Scientist: How does an antibody grip a surface where greasy side chains lie among acidic groups and exposed loop backbone? That is the problem posed by this DUF3515 family protein from an unclassified Rathayibacter.

The target sequence, possibly a single domain, is: MEAAPTASAVGCAEIVSRLPSDVVGLAERETDAQGTGAWGEPAQVLLRCGVPDPGPSAQCITERDVDWTIDDSDAAVVVATSDGRDPVVEVVLDAGLTGGREILAALAPAVSSVPATRRCS

The starting antibody Fv is: VH: QVQLQQSGPELVRPGVSVKISCKGSGYNIADHSVHWVKQSHAKSLEWIGVFVAIFGTTNYNQKFKGRATMTVDKSSSTAYMELARLTSEDSAIYYCARLPTTLSGEGSKDYWGQGTSVTVSS VL: DIVLTQSPASLAVSLGQRATISCRASESLTKYGSIWMNWFQQKPGQPPKLLISAASNLQSGVPARFIGSGSGTDFSLNIHPVEEDDTAMYFCQQSAGSAITFGGGTKLEIK

Modelled complex:
Amino acid sequence: MEAAPTASAVGCAEIVSRLPSDVVGLAERETDAQGTGAWGEPAQVLLRCGVPDPGPSAQCITERDVDWTIDDSDAAVVVATSDGRDPVVEVVLDAGLTGGREILAALAPAVSSVPATRRCS
Amino acid sequence: QVQLQQSGPELVRPGVSVKISCKGSGYNIADHSVHWVKQSHAKSLEWIGVFVAIFGTTNYNQKFKGRATMTVDKSSSTAYMELARLTSEDSAIYYCARLPTTLSGEGSKDYWGQGTSVTVSS
Amino acid sequence: DIVLTQSPASLAVSLGQRATISCRASESLTKYGSIWMNWFQQKPGQPPKLLISAASNLQSGVPARFIGSGSGTDFSLNIHPVEEDDTAMYFCQQSAGSAITFGGGTKLEIK
């Protein structure tokens, strides 16, 4: 994995330190970049903290008080990006998975360590 | 065992719609993404779109957007693809498929329906 | 859309020899540390069947004589030794872009 531009932000250290060891039955695995997380063998969920804000999207969902913008424009993955929080968290989900809301719910406690400054509208 | 069973052949006139079904057995089709693929007599393969199971959303190839409509009925474990305003260029075999995707490069098994032949006669 | 240019369009190979099929992408197929390129085989009257995922990962039940290689934009499928059962169409396919696309196909015949 490659570290995101602001992966060294203090908020990313807080988020990464709180990442769960298991996400909906997918065990956490080692990564080789700062501000990242990965789950599954093979990896099916990837997280990067400190990505650029992608801007507003028509597709926004809320799970456990974390707002996510959803980019399903790629055929093989779905990208969920935290909205209204800085640093921004990107979660890449294998499109073959089920339970996307449950996965985002499992990650929400870590992402919530950084407060929201706006909500999906 | 996982199987995808498609509806039978269609012979239709230009300008009408066709709705093809794809029933999943051995699993509920709503629990995995479902792809639709067109194969013309020139052997070319074209991707129509995917029903993305993670969030229940659809992503269409721009060539088919506005003409193709993909839906999934969880209670019957059946996916549907409806193609509107048919022309002779739509005569083809249409497949539903469960295709593997993986971030680590490992693949799971692919599953394909048997194909549905659509013939648009003038 | 990402264009896949597959060559040759048709290939006749003697039994036991090597068949090489190439696939070139209009842009890199590497995203998120993975290669989003697959090879499919299709025999007459059948749907496509996945042979190789992520450019080089052999699917379960596929003989080891099928070898995928390549990265970035340039990929190949090698079949050695070629057997009678290998008579089929072969397609490369990418899922790195917003739309899945396929190569134009290669017909392999055993001469």

Numbering runs sequentially along each chain, with no antibody scheme.

Colleague: Nonpolar patches need a close fit, while buried polar groups need partners to replace water. Every structure here is computed, and every verdict on binding is drawn from those models, not from measurement.

Scientist: VL Trp36, in CDR-L1, rests against target Ala76 and Val77. Would W36S likely compromise the hold on the target?

Colleague: Yes, the predicted hold weakens, and no reliable pose emerges. Serine probably cannot cover the nonpolar surface that the broad indole does. The starting design remains the incumbent, our best so far.

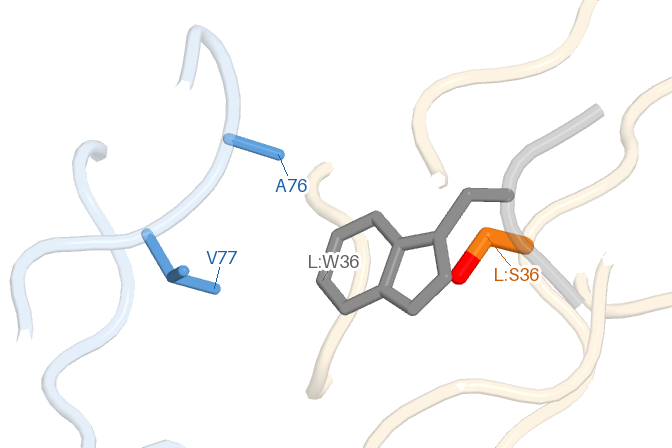
VL W36S beside target Ala76 and Val77, with the old side chain gray, the new one orange and target residues blue. Throughout, dashed lines are the polar contacts of just the one model drawn; the discussion ignores those that don't recur across predictions.

Scientist: VH Ser33, in CDR-H1, hydrogen-bonds to the backbone of target Ala95. True or false: S33D changes predicted binding very little.

Colleague: False; it deteriorates sharply, and the model cannot place the antibody with confidence. A carboxylate pressed against this loop may lose its water without finding a partner.

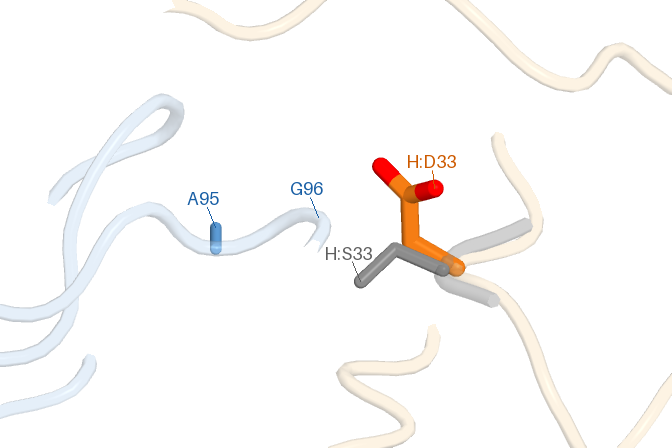
VH S33D with target Ala95 and Gly96.

Scientist: Might VH S33A, at that same hydrogen-bonding serine, be expected to bind more poorly?

Colleague: No; it is predicted to bind better, and it becomes the incumbent. Ala33 only grazes target Ala95 and Gly96. VH Val52 now meets Ala95 and VH Leu103 meets Asp94, though VH Asn59 and Thr101 lose some packing. Given the aspartate result, I infer that a small, uncharged group lets this loop settle.

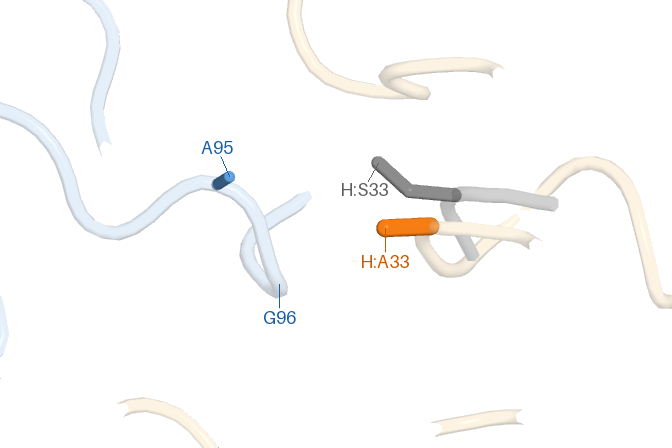
VH S33A with target Ala95 and Gly96.

Scientist: VH Phe55, in CDR-H2, nestles among target Ile61, Ile70, Val78 and Gly100. How should F55K rank against the incumbent?

Colleague: Far below it in predicted binding, with no dependable pose. Lysine probably fits badly because it brings a charge into a largely hydrophobic pocket.

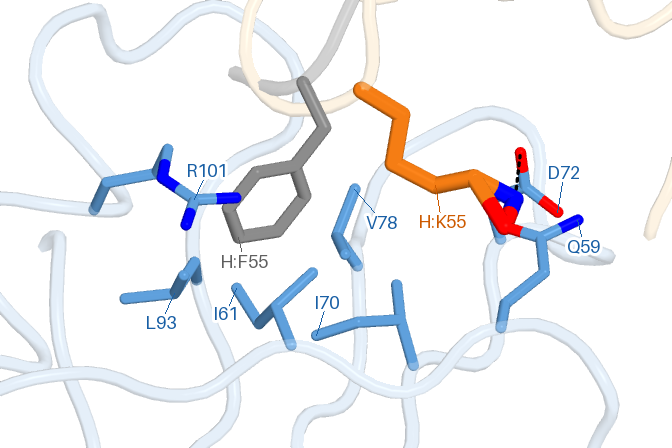
VH F55K with target Ile61, Ile70, Val78 and Leu93.

Scientist: VH Glu106, in CDR-H3, just brushes target Pro42. Would E106G be predicted to bind less well?

Colleague: No, comparable binding is predicted. Glycine makes no lasting contact, which suggests the glutamate contributes little. The incumbent stays.

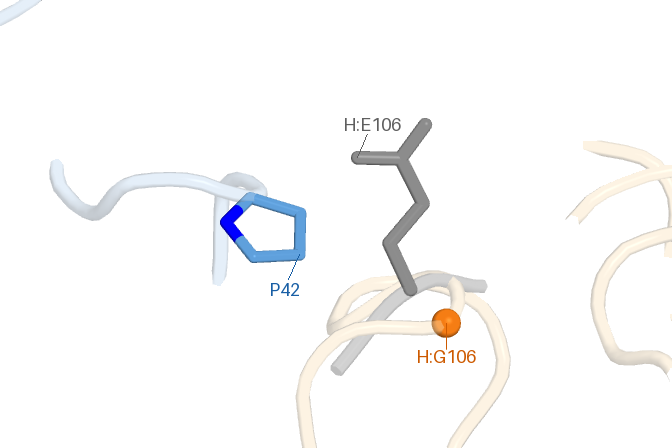
VH E106G with target Pro42.

Scientist: VL Tyr32 lies against target Val77 and Val92, while VL Ser98, in CDR-L3, skims Ser73, Asp74 and Ala75. What would you expect from Y32F with S98E?

Colleague: Roughly unchanged binding is expected, so neither is kept. Phe32 retains both valines, suggesting that the ring does the packing. Glu98 meets Ser73 and forms a backbone hydrogen bond with Ala75, but sits near the like charge of Asp74. Those effects may cancel.

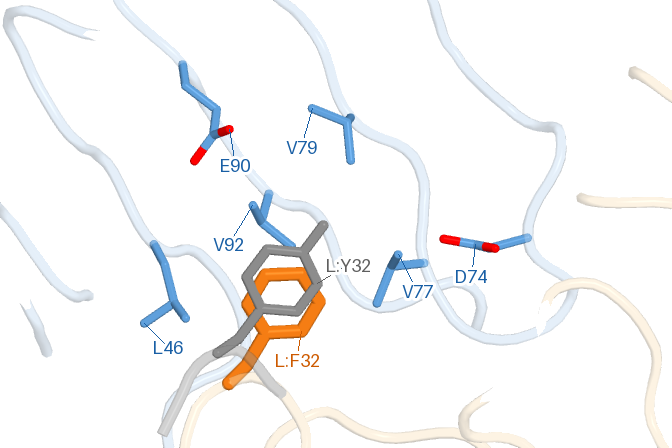
VL Y32F with target Val77 and Val92.

Scientist: VL Gly97 is in faint contact with target Asp74 and Ala75. Would G97Y likely compromise the hold?

Colleague: Yes, the modelled hold loosens. Tyrosine touches the same residues just as faintly, and VH Val52 loses target Ala95. The added bulk may nudge the antibody out of position.

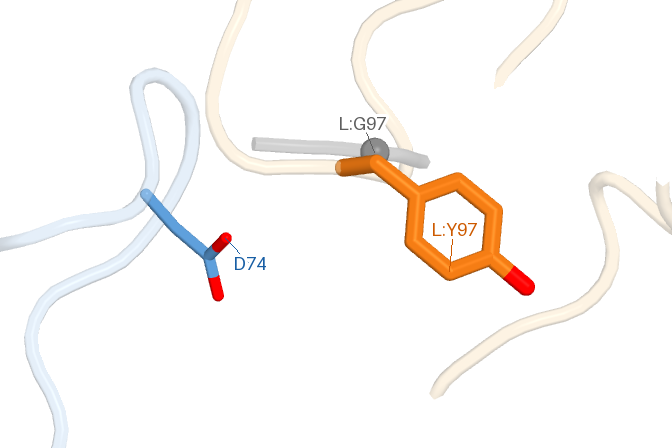
VL G97Y with target Asp74.

Scientist: VH Asp31 grazes target Gly96, Leu97 and Thr98, and VL Ser95 grazes Ala76. True or false: VH D31Y with VL S95G changes predicted binding very little.

Colleague: False; it falls steeply, and the pose becomes uncertain. Such light contacts don't explain the loss, and neither substitution can be blamed individually.

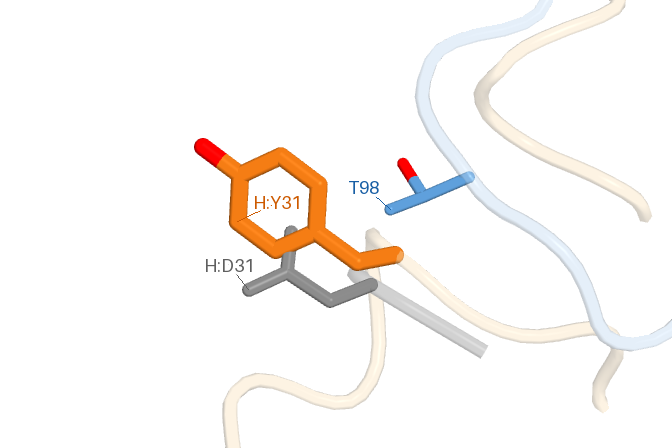
VH D31Y near target Thr98, with the variant laid onto the earlier design's pose.

Scientist: VH Leu103, in CDR-H3, sits against target Gln44, Leu46, Val77 and Asp94. Might L103I, together with VL S95W at the serine grazing Ala76, be expected to bind more poorly?

Colleague: Yes, poorer binding is expected. Yet Ile103 keeps the same partners and Trp95 packs against Ala76, so the contacts give no explanation. Either isoleucine's branching or tryptophan's bulk could strain the fit.

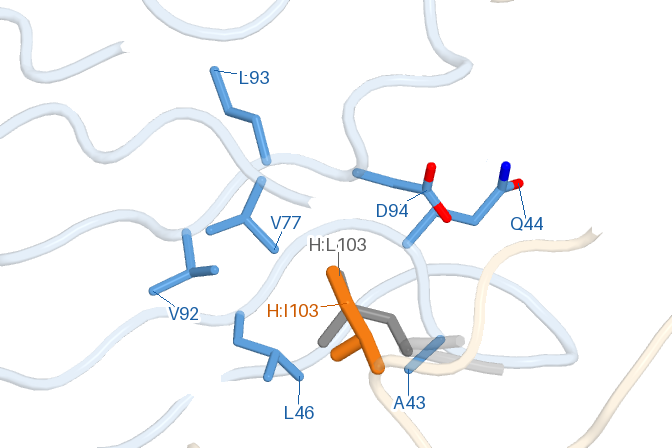
VH L103I with target Gln44, Leu46, Val77 and Asp94.

Scientist: Back to VH Phe55, amid target Ile61, Ile70, Val78 and Gly100. Where should F55A rank?

Colleague: Below the incumbent in predicted binding. Alanine scarcely reaches target Gln59 and Ile70. VH Ile54 gains a backbone hydrogen bond to Arg101 but loses packing on Ala95 and Leu97, and VH Val52 also loses Ala95. Leaving the pocket unfilled seems costly, though less so than offering it lysine.

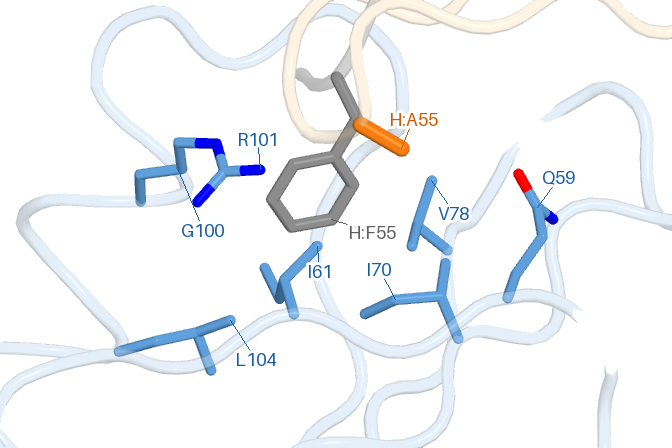
VH F55A with target Gln59, Ile61, Ile70 and Val78.

Scientist: And VH L103A alone, at the leucine touching target Gln44, Leu46, Val77 and Asp94? Would weaker binding be expected?

Colleague: Yes, much weaker binding is predicted. Alanine holds no steady contact, and VH Ile54 slips off target Ala95. A new backbone hydrogen bond between VL Gly97 and target Ala75 doesn't compensate. Leucine's reach into these strands appears to anchor CDR-H3.

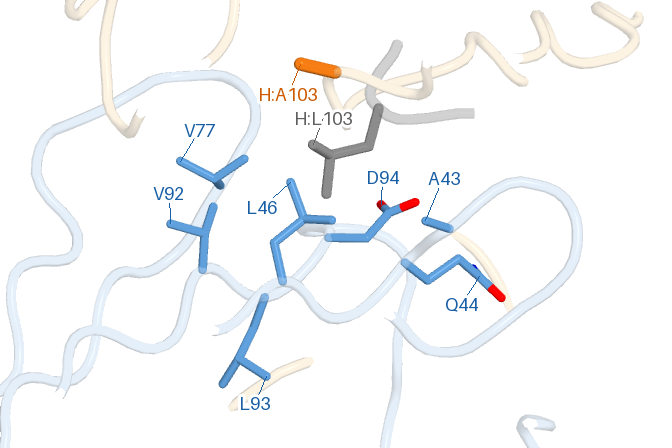
VH L103A with target Gln44, Leu46, Val77 and Asp94.

Scientist: VH Val52, in CDR-H2, leans on target Ala95. What would you expect from V52K?

Colleague: Much stronger predicted binding, making this the incumbent. Lys52 hydrogen-bonds to the backbone of target Asp72 and Asp74 while lying along Val78 and Ala95. VH Val50 and VL Gly97 engage Ala75, although VH Ile54 loses Ala95 and VH Ser104 loses Pro42. Lysine probably suits both environments: its carbon chain covers nonpolar surface, and its compact charged tip reaches carbonyls in an acidic loop.

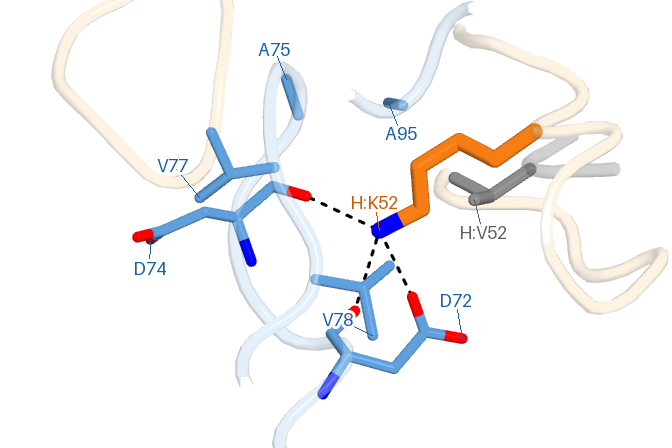
VH V52K with target Asp72, Asp74, Val78 and Ala95.

Scientist: Now VH K52R, at that lysine spanning the acidic loop, Val78 and Ala95, comes with VL Y32F, at the ring on target Val77 and Val92. Would the pair likely compromise the hold?

Colleague: Yes, severely, by prediction. Arg52 keeps the backbone hydrogen bonds but packs on Asp72 in place of Val78. VH His32 loses its hydrogen bond to target Gly96, and VH Val50 loses Ala75. Phe32 keeps its contacts and appeared in a neutral design earlier, so I suspect the wider guanidinium, though this pairing cannot prove it.

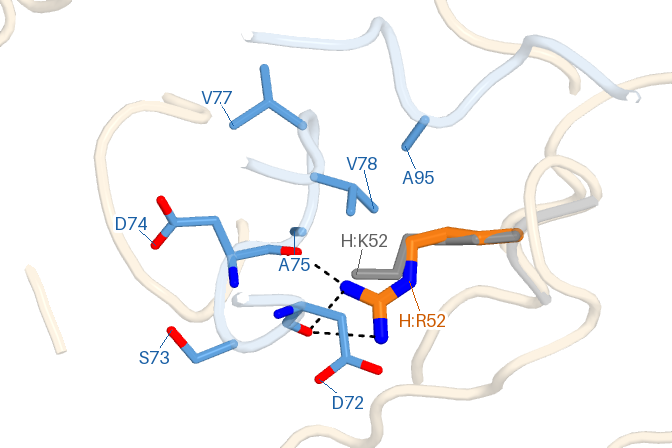
VH K52R with target Asp72, Asp74, Val78 and Ala95.

Scientist: VH Ser104 touches target Ala43 and hydrogen-bonds to its backbone. True or false: VH S104G with K52Q, at the same loop-binding lysine, changes predicted binding very little.

Colleague: False; it deteriorates. Gln52 keeps target Asp74 and Ala95 but lets go of Asp72 and Val78. Gly104 has no stable contact, and VH Val50 and Glu106 lose packing. The shorter, neutral glutamine may be a poor stand-in, but either substitution could contribute.

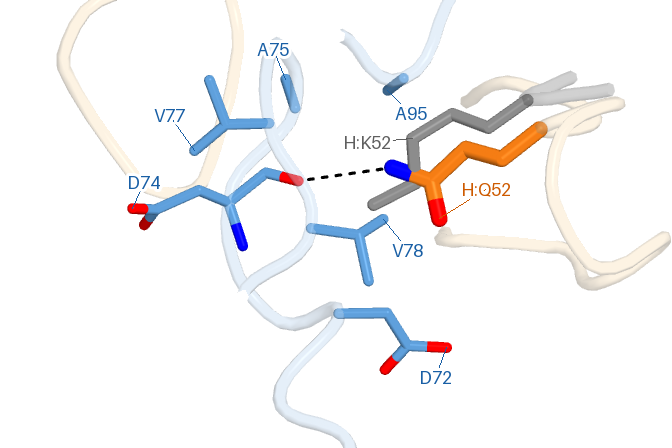
VH K52Q with target Asp72, Asp74, Val78 and Ala95.

Scientist: VH Ser104 has that bond to target Ala43, and VH Glu106 now rests on Pro42, near the like charge of Glu41. Might S104T with E106A be expected to bind more poorly?

Colleague: No; predicted binding is similar, and the incumbent stands. Thr104 touches Ala43 without the hydrogen bond, and Ala106 keeps Pro42 without the repulsion. Either both effects are small or they offset each other.

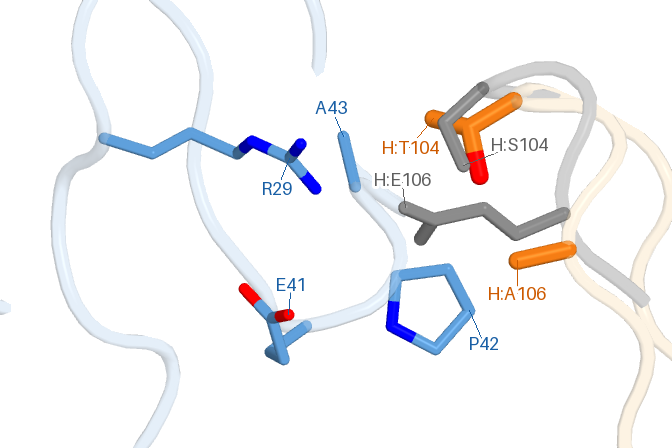
VH S104T and E106A with target Glu41, Pro42 and Ala43.

Scientist: VH Ile54 contacts target Val78, Leu93, Leu97, Thr98 and Gly100, with backbone hydrogen bonds to Leu97 and Gly100. How should I54V rank?

Colleague: Level with the incumbent in predicted binding, so isoleucine stays. Valine keeps Val78, Leu93, Leu97 and those bonds. It and VH Ala53 add backbone bonds to Ala95, while VH His32 loses Gly96. The smaller branched side chain apparently covers enough.

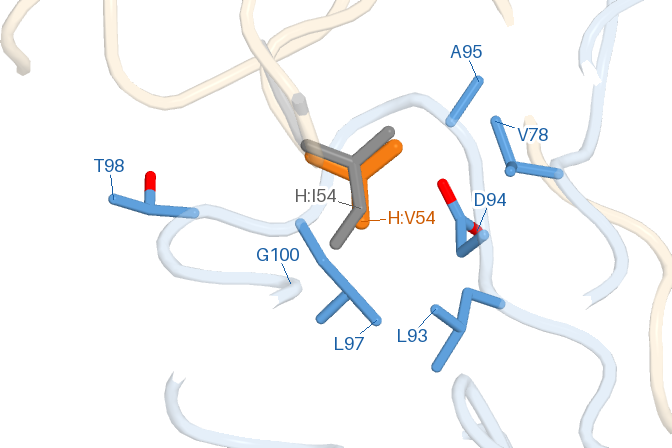
VH I54V with target Val78, Leu93, Ala95 and Leu97.

Scientist: VH Ala53 touches target Thr98, and VH Glu106 still sits by Pro42 and Glu41. Would A53S with E106K be predicted to bind less well?

Colleague: No; better binding is predicted, and both are carried forward. Ser53 hydrogen-bonds to the backbone of target Ala95, Gly96 and Leu97, while Lys106 only brushes Pro42. VH Ile54 gains Ala95 and VH Ser104 regains Pro42, although VH His32 loses Gly96 and VH Phe55 loses Ile70. Earlier designs altering position 106 change little, which points toward the serine, but its effect isn't isolated.

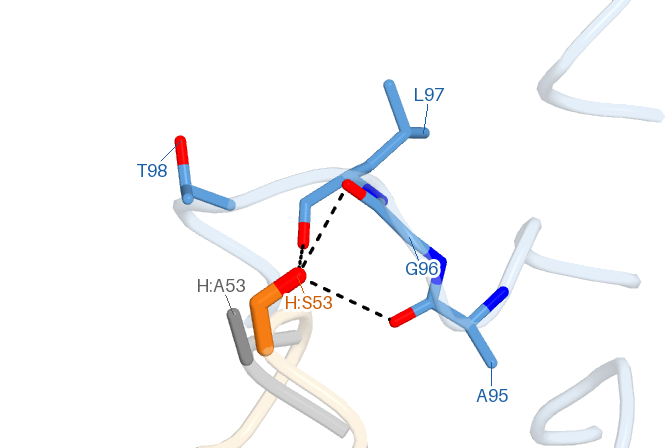
VH A53S with target Ala95, Gly96, Leu97 and Thr98.

Scientist: Which design is best overall?

Colleague: That one, carrying VH S33A, V52K, A53S and E106K with VL unchanged. Its predicted binding is far better than the start's, and its modelled interface is confident, with VH Lys52 also forming a salt bridge to target Asp72.

Its sequence is: VH: QVQLQQSGPELVRPGVSVKISCKGSGYNIADHAVHWVKQSHAKSLEWIGVFKSIFGTTNYNQKFKGRATMTVDKSSSTAYMELARLTSEDSAIYYCARLPTTLSGKGSKDYWGQGTSVTVSS VL: DIVLTQSPASLAVSLGQRATISCRASESLTKYGSIWMNWFQQKPGQPPKLLISAASNLQSGVPARFIGSGSGTDFSLNIHPVEEDDTAMYFCQQSAGSAITFGGGTKLEIK

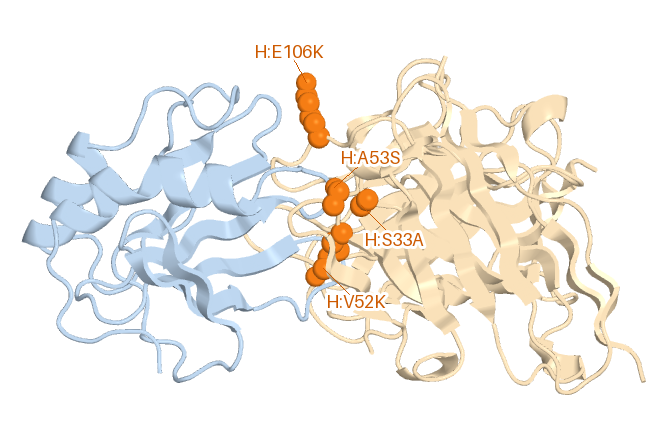
The final complex, with the target pale blue, the binder pale orange and side chains differing from the start as orange spheres.

Scientist: So what does this target want from a binder?

Colleague: The predictions favor substantial hydrophobic side chains at VH Phe55, against target Ile61, Val78 and Leu93; at VH Leu103, against Gln44 and Leu46; and at VL Trp36, over Ala76 and Val77. VH position 54 accepts isoleucine or valine, and VL position 32 appears to accept either tyrosine or phenylalanine.

For the loops, they favor lysine at VH 52, reaching target Asp72 and Asp74, alanine at VH 33, and probably serine at VH 53 to meet the backbone from Ala95 to Leu97. In the final model, VL Lys31 also pairs with Asp74, and VH Thr57, Asn59 and Thr101 supply hydrogen bonds. VH 106 looks permissive.

They disfavor shrinking the hydrophobic anchors, aspartate at VH 33, lysine at VH 55 and a bulky ring at VL 97. Arginine and glutamine also look like poor replacements for VH Lys52, though each appears only alongside another substitution.